Side-chain edits in a minibinder against a phosphoribosyltransferase domain

The target was a phosphoribosyltransferase domain-containing protein from the Patescibacteria group, modelled with this sequence: MEYYTLTIGSLKRELPLVLISPKLKIASVNLLGDRQMVEELSKMLSDKIKNIEFDFLVGPEVKVLPILHEISKILKKQRYVVCRKRIYGYMVLPVISKEKPGLVLDGRDAKLISGKKVLVLDDVVSTGRTIKTVDSLMARTNAKVVGHASLFKQGNKSDSMVTDLIYLIKLPLFPA

The starting design was a minibinder of 77 residues: GKKVEKEFEKLFDDGFDELEGLVIFLDDQAQEIYYDMFQDIYEKHKKELDKNGKFDEKQIKKDLEKLLSDVKAALKQ

A model of the two together, with the target as the first chain:
């Protein structure tokens, strides 16, 4: 197994290189359970977005959830909003994006953010497709997307789709 | 008309279901890339349908099989 070494201050992590086509590998990021790295990266990203005026962070499940929580804590936001991959039984009048695969928002969250400013957050942005699906869902709720942020940008494919992405670290693409 | 469009959408719905059944086992960063490739294939053929009122089922199946082959190769590592 080949690895890419990610170094953030004194923290080092080995990211496995995974094949995505016969000619291409990517460094796989999984911060679930990694409290130290979540705290450090959230602090760094919070500093980059703290001057943007917004009411709520919004992001897609699952891997960004610890980051959404930690940054909301740092910036003293009472809530953040999670876009889910399916309709779940707790949801009331869910709002559904048109994309395939799409994203779903509980109607109570949709009501909360309607007419409000939101900042869209993901852990890794690769093609930008997931970010644009969140944008589509936000438009259906009448929330105003005021920015897009991520911890990582993988390659440059997202540049034409998400032109205002604030990110911390660029992850390269690797030949296979 | 409506019948051709329904057949077109069913072909891609079936293709999407097959793709999803495989990509779910890949890294989620890879999943996003493969879904984007699927969308590119869909849009290419949707433009032809909209322009000509018909679609090339053989070419669609060929494009989708190539994509699935790449996913299967990724799953073997």
């Amino acid at each position: 197994m080949e690895y890419y070494t990610l170094t953030i201050g004194s923290l080092k992590r080995e990211l496995p290189l995974v094949l995505i086509s016969p000619k291409l590998k990517i460094a796989s990021v999984n911060l679930l359970g990694d409290r130290q790295m979540v705290e450090e990266l959230s602090k760094m990203l919070s500093d980059k977005i703290k001057n943007i005026e917004f009411d709520f962070l919004v992001g897609p499940e699952v891997k960004v959830l610890p980051i959404l929580h930690e940054i909301s804590k740092i910036l003293k936001k009472q809530r953040y909003v999670v876009c889910r991959k399916r309709i779940y039984g707790y949801m009331v009048l869910p709002v559904i994006s048109k994309e395939k695969p799409g994203l779903v928002l509980d109607g109570r969250d949709a009501k909360l953010i309607s007419g409000k400013k939101v900042l869209v957050l993901d852990d890794v942005v690769s093609t930008g497709r997931t970010i644009k699906t969140v944008d589509s869902l936000m438009a259906r709720t009448n929330a105003k997307v005021v920015g897009h942020a991520s911890l990582f940008k993988q390659g440059n494919k997202s540049d034409s789709m998400v032109t205002d992405l604030i990110y911390l670290i660029k992850l390269p693409l690797f030949p296979a | 008309g409506k019948k051709v469009e329904k057949e077109f959408e069913k072909l891609f719905d079936d293709g999407f279901d097959e793709l999803e059944g495989l990509v779910i086992f890949l890294d989620d960063q890879a999943q996003e890339i493969y879904y984007d490739m699927f969308q590119d294939i869909y849009e290419k053929h949707k433009k032809e349908l909209d322009k000509n009122g018909k679609f090339d089922e053989k070419q669609i199946k060929k494009d989708l099989e190539k994509l699935l082959s790449d996913v299967k190769a990724a799953l073997k590592q």

The binder's second helix supplied most of the starting interface. It lay against the target loop running from Val124 into the helix at Thr130, and against the strand residues Ile20 and Ile26. Around this site the target presented the basic side chains of Lys63, Lys100, Arg129 and Lys157. The binder's first helix met target Lys100 and Pro101, while its third helix and C-terminus reached the target stretch from Val18 to Pro22.

All structures and binding changes described here were computed from predicted interfaces, and none was measured. Each mutant carried one edit to the binder and was compared with the working design, meaning the best sequence up to that point.

When Gln29Tyr was applied to the binder, predicted binding went down. Gln29, near the start of the second helix, had hydrogen-bonded to target Gln154 and to the backbone of target Ala27 and Val29. Tyrosine instead rested against target Ile20, Ile26, Ser126, Thr127 and Leu173, and this broader packing apparently did not repay the lost hydrogen bonds.

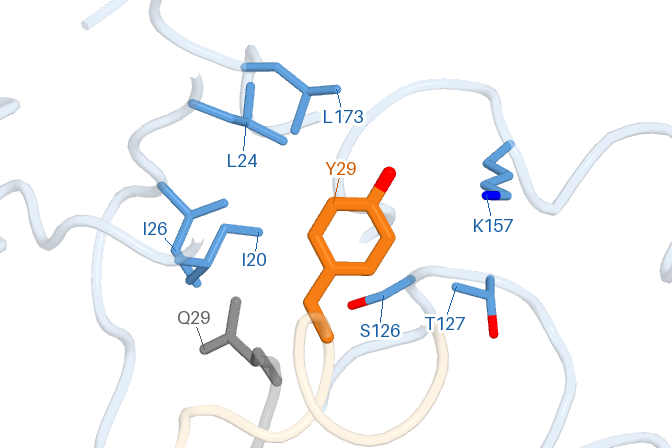
Gln29Tyr, with the old side chain in gray, the new one in orange, and target residues including Ile20, Ile26 and Leu173 in blue. These views use one predicted model apiece and draw its polar contacts as dashes; a bond that most other predictions lack is treated as absent in the text.

Glu32Val seemed to leave modelled affinity for the target far lower. From the second helix, Glu32 had hydrogen-bonded to the backbone of target Ser126, Thr127 and Thr130, and to the Thr130 side chain. Valine has no polar group to do this, which probably explained the loss, although the mutant could not be placed reliably on the target.

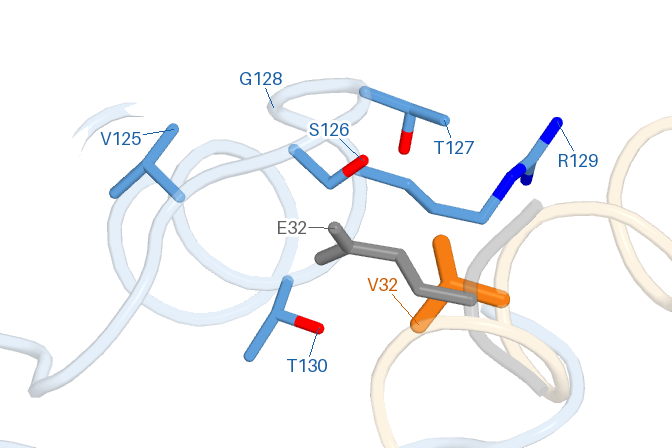
Glu32Val beside the target segment from Val125 to Thr130.

Following Asp27Tyr, the complex showed impaired binding in the prediction. Asp27, in the loop before the binder's second helix, had formed a hydrogen bond with target Ser28. The tyrosine lay against target Val18 instead, suggesting that a short polar link was worth more here than an added hydrophobic contact.

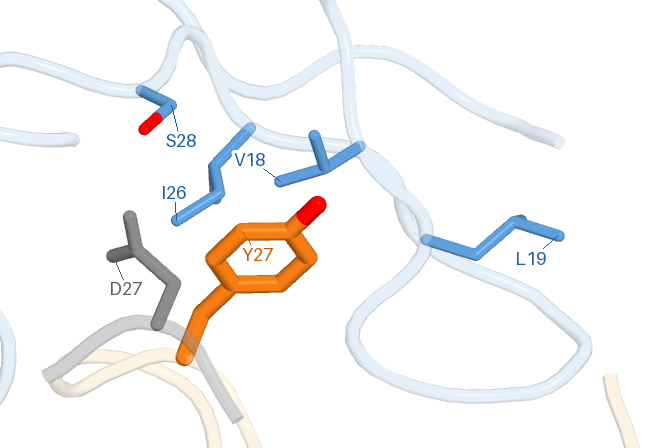
Asp27Tyr with target Val18, Leu19, Ile26 and Ser28.

The Asp28Ala edit compromised computed affinity. At the head of the second helix, Asp28 had lain against target Lys63 and formed a salt bridge with it. Alanine made no persistent contact with the target, so the missing charge pair was a likely cause.

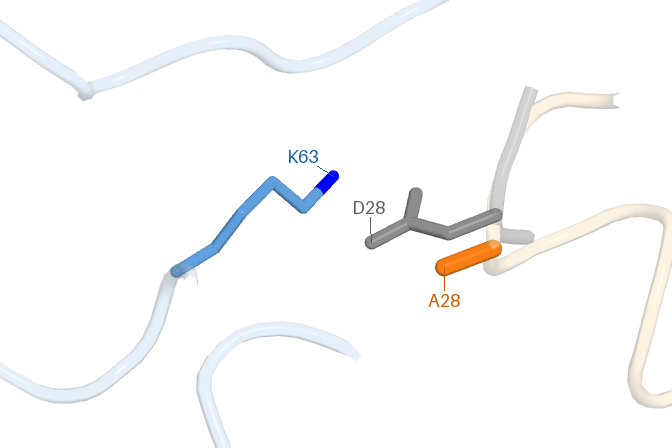
Asp28Ala and target Lys63.

In this model, Gln39Leu appeared to leave the binder no better or worse at binding. Gln39, farther along the second helix, had no stable partner on the target. Leucine reached target Arg129, and binder Asp36 gained a salt bridge to the same arginine, but these additions brought no evident benefit and the edit was not kept.

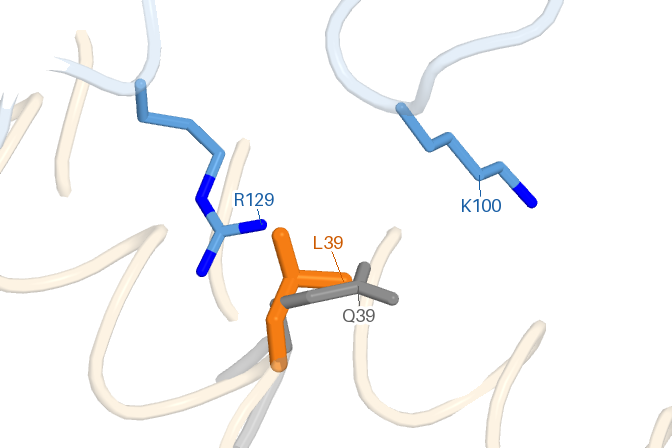
Gln39Leu with target Lys100 and Arg129.

With Tyr34Gln applied, expected binding stayed about level. Tyr34, on the second helix, had both leaned on target Ile20 and hydrogen-bonded to its backbone. Glutamine preserved the hydrogen bond without the packing, which suggested that the ring was dispensable, though contacts also shifted elsewhere. The starting sequence remained the working design.

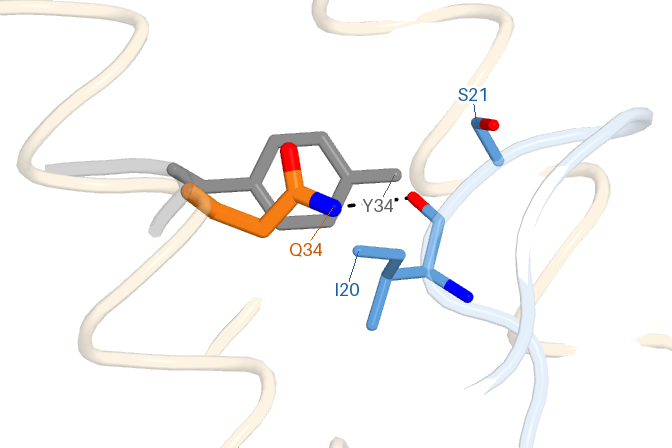
Tyr34Gln with target Ile20 and Ser21.

Gln39Met, it seemed, left predicted affinity higher. Where glutamine had been unengaged, methionine settled against target Arg129. Binder Asp36 also gained a salt bridge to that arginine, and binder Asp70 came against target Ser21. Leucine had produced the same Arg129 contacts without improvement, so these alone did not explain the gain; perhaps the flexible, unbranched methionine fitted the arginine better. This mutant became the working design.

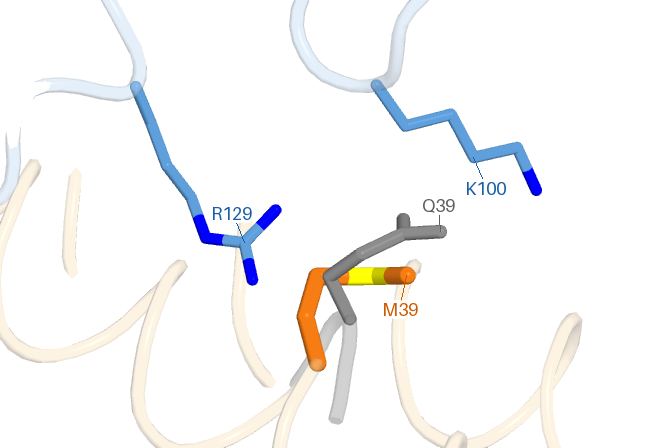
Gln39Met with target Lys100 and Arg129.

After Asp70Asn, the modelled complex showed essentially unchanged binding. Both side chains rested on target Ser21 from the binder's third helix. Asparagine is close to aspartate in size and shape but is neutral, so the contact apparently did not depend on charge. Asp70 was retained.

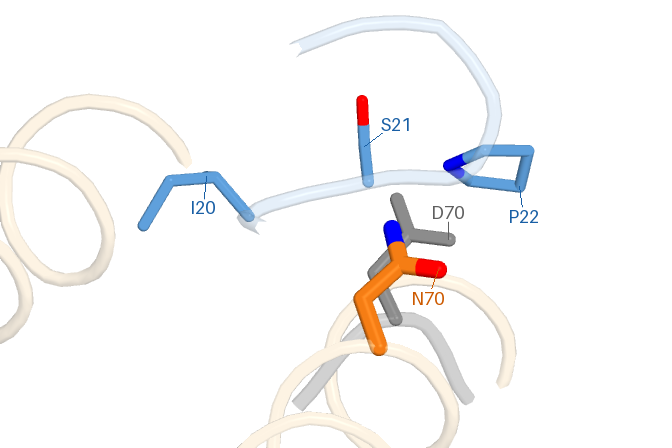
Asp70Asn with target Ile20, Ser21 and Pro22.

The Gln29Val edit reduced predicted affinity. Valine sat against target Ile26 and Val124, but could not reproduce the glutamine's hydrogen bonds to target Ala27, Val29 and Gln154. Binder Ile33 also lost its packing against target Ile20 and Ile26. Since both a small hydrophobic residue and a large aromatic one had fallen short, the amide was probably what suited this position.

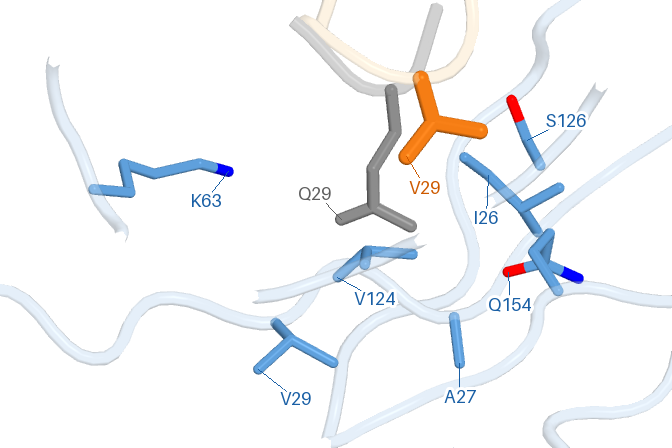
Gln29Val among target Ile26, Ala27, Val29, Val124 and Gln154.

In the model, Asp36Gln appeared to leave the binder worse at binding the target. Asp36, on the second helix, had formed salt bridges with target Arg129 and Lys157 while touching target Thr127. Glutamine kept only the Thr127 contact, and binder Met39 lost its hold on the arginine. A neutral amide was presumably a poor substitute for a carboxylate between basic residues.

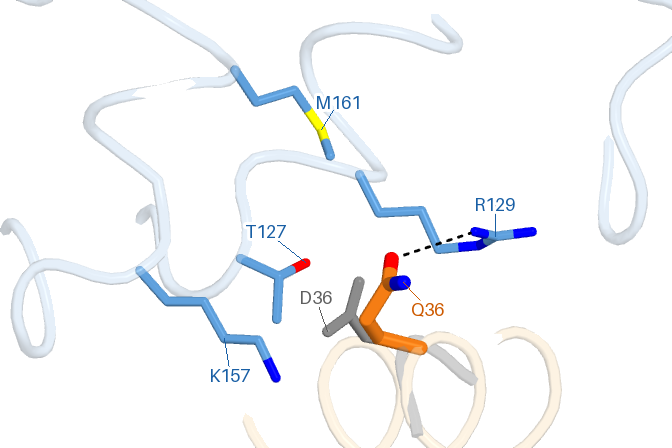
Asp36Gln with target Thr127, Arg129, Lys157 and Met161.

When Asp13Tyr was introduced, computed binding fell. Asp13, on the first helix, had formed a salt bridge with target Lys100, which the tyrosine only grazed. Charge pairing therefore seemed to contribute even away from the main binding helix.

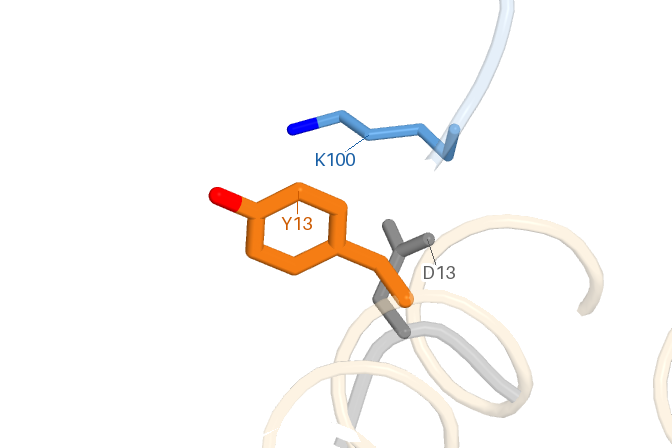
Asp13Tyr and target Lys100.

Asp70Glu seemed to leave expected affinity lower. Aspartate had rested on target Ser21, whereas glutamate found no lasting contact. The binder's terminal Gln77 also lost its packing with target Val18 and its hydrogen bond to the backbone of target Leu19. Taken with the tolerated asparagine, this suggested that length mattered more than charge at position 70.

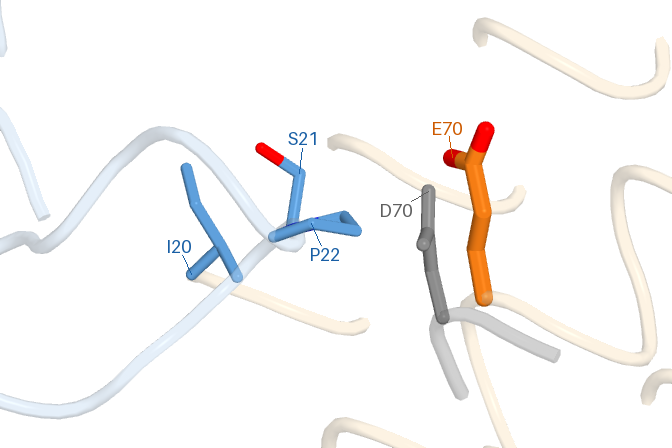
Asp70Glu with target Ile20, Ser21 and Pro22.

Following Tyr35Ile, predicted binding was much as before. Tyr35, on the second helix, had lain against target Pro101, and isoleucine maintained that contact while also touching target Lys100. An aliphatic surface appeared to serve about as well as an aromatic one, and the working design kept its tyrosine.

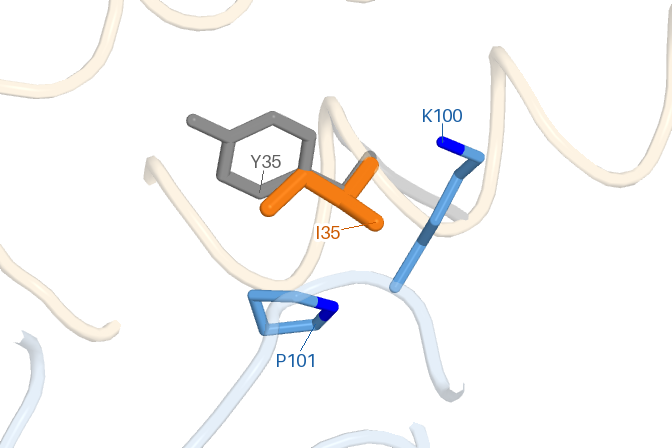
Tyr35Ile with target Lys100 and Pro101.

The Met39Val edit weakened modelled affinity. Valine still touched target Arg129, as methionine had, so the existence of that contact did not account for the difference. Elsewhere, binder Ala30 gained packing with target Ile20, but binder Ile33 and Asp70 parted from target Ile26 and Ser21, respectively. Valine's shorter reach and lower helix propensity may have altered how the helix sat.

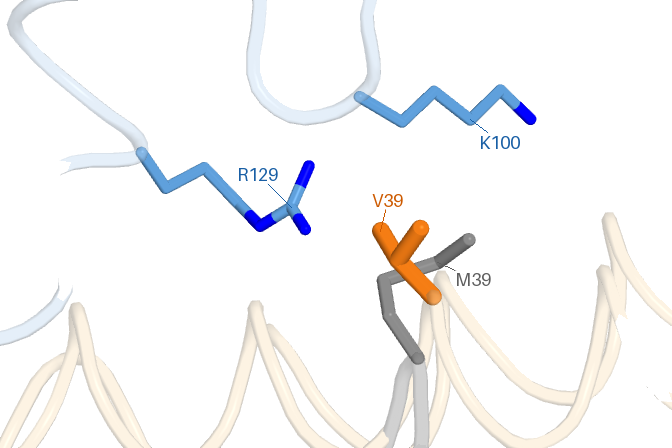
Met39Val with target Lys100 and Arg129.

In this model, Glu32Phe appeared to leave the binder far worse at binding. No dependable arrangement of the complex emerged, so the new contacts could not be described. A bulky ring cannot replace the glutamate's hydrogen bonds to target Ser126, Thr127 and Thr130, and it may also have crowded that segment.

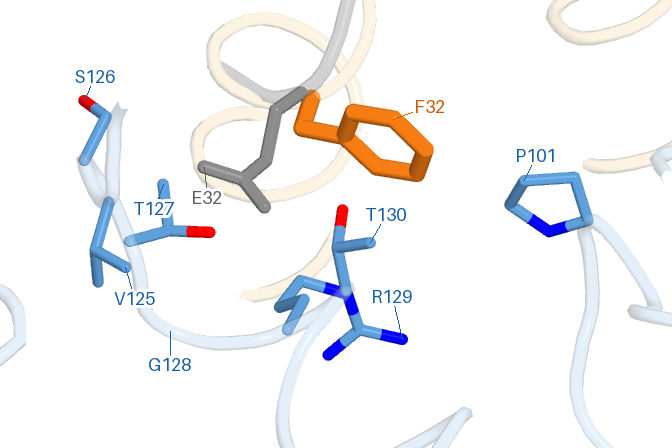
Glu32Phe with target Pro101 and Val125 to Thr130.

When Asp36Glu was applied, predicted binding declined. Glutamate carried the same charge and still touched target Thr127, yet it formed neither of the aspartate's salt bridges to target Arg129 and Lys157. The extra methylene probably displaced the carboxylate, implying that this position needed the charge at a particular distance from the helix.

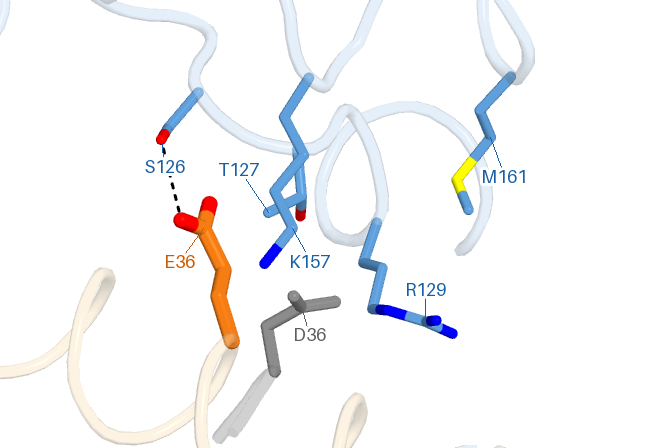
Asp36Glu with target Ser126, Thr127, Arg129 and Lys157.

Glu32Met seemed to leave computed affinity lower. In place of the glutamate's hydrogen bonds, methionine made only glancing contact with target Pro101, Thr127 and Thr130, and a new salt bridge from binder Asp40 to target Arg129 did not make up the difference. The loss was less severe than with valine or phenylalanine, possibly because methionine is closer to glutamate in shape.

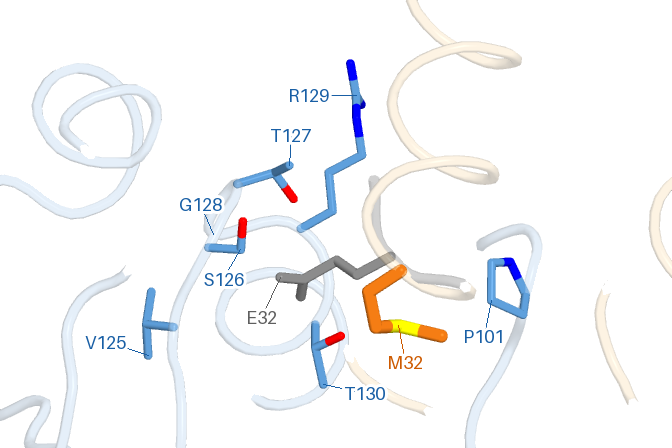
Glu32Met with target Pro101 and Val125 to Thr130.

Following Ala30Pro, the complex showed improved binding in the prediction, and the edit was carried forward. Proline, like alanine, only brushed target Ile20 and Ile26, so its own contacts did not explain the gain. Nearby, binder Asp27 exchanged its hydrogen bond to target Ser28 for a salt bridge with target Lys63, and binder Glu32 gained a hydrogen bond to the side chain of target Thr127. Binder Asp28, however, came close to the like charge of target Asp123. Proline is often accommodated in the first turn of a helix, and it may have stiffened this one in a favorable orientation.

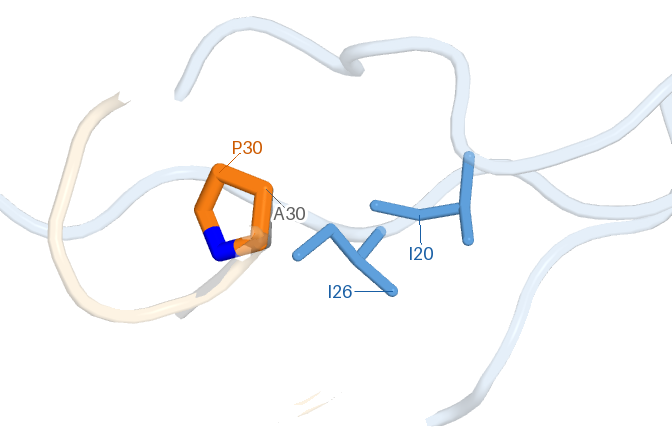
Ala30Pro with target Ile20 and Ile26.

The best design overall combined Gln39Met and Ala30Pro. Its interface was modelled with confidence, and it was predicted to bind far better than the starting design. Its sequence was: GKKVEKEFEKLFDDGFDELEGLVIFLDDQPQEIYYDMFMDIYEKHKKELDKNGKFDEKQIKKDLEKLLSDVKAALKQ

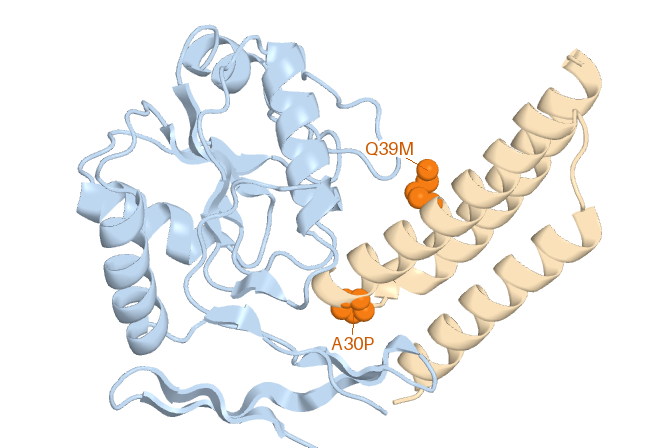
The whole final complex, with the target in pale blue, the binder in pale orange, and binder Pro30 and Met39 as orange spheres.

Taken together, the predictions favored a binder whose second helix presented well-placed polar groups. Glu32 was the most sensitive position tested, probably because its carboxylate engaged both backbone and hydroxyl groups of target Thr127 and Thr130. Binder position 29 favored glutamine, with its amide directed at target Ala27, Val29 and Gln154, and position 36 favored the short acid aspartate between target Arg129 and Lys157. Aspartate was also preferred to the replacements tried at binder positions 27 and 28, beside target Lys63, and at position 13, although its salt bridge to target Lys100 was not among the final contacts.

Around these polar anchors, the predictions favored proline at binder position 30 and methionine at position 39, against target Arg129. They tolerated glutamine at binder position 34, isoleucine at 35 and asparagine at 70, each of which preserved an existing contact. They disfavored trading the polar anchors for hydrophobic or aromatic residues, replacing Asp36 with glutamine, lengthening Asp36 or Asp70 to glutamate, and shortening Met39 to valine.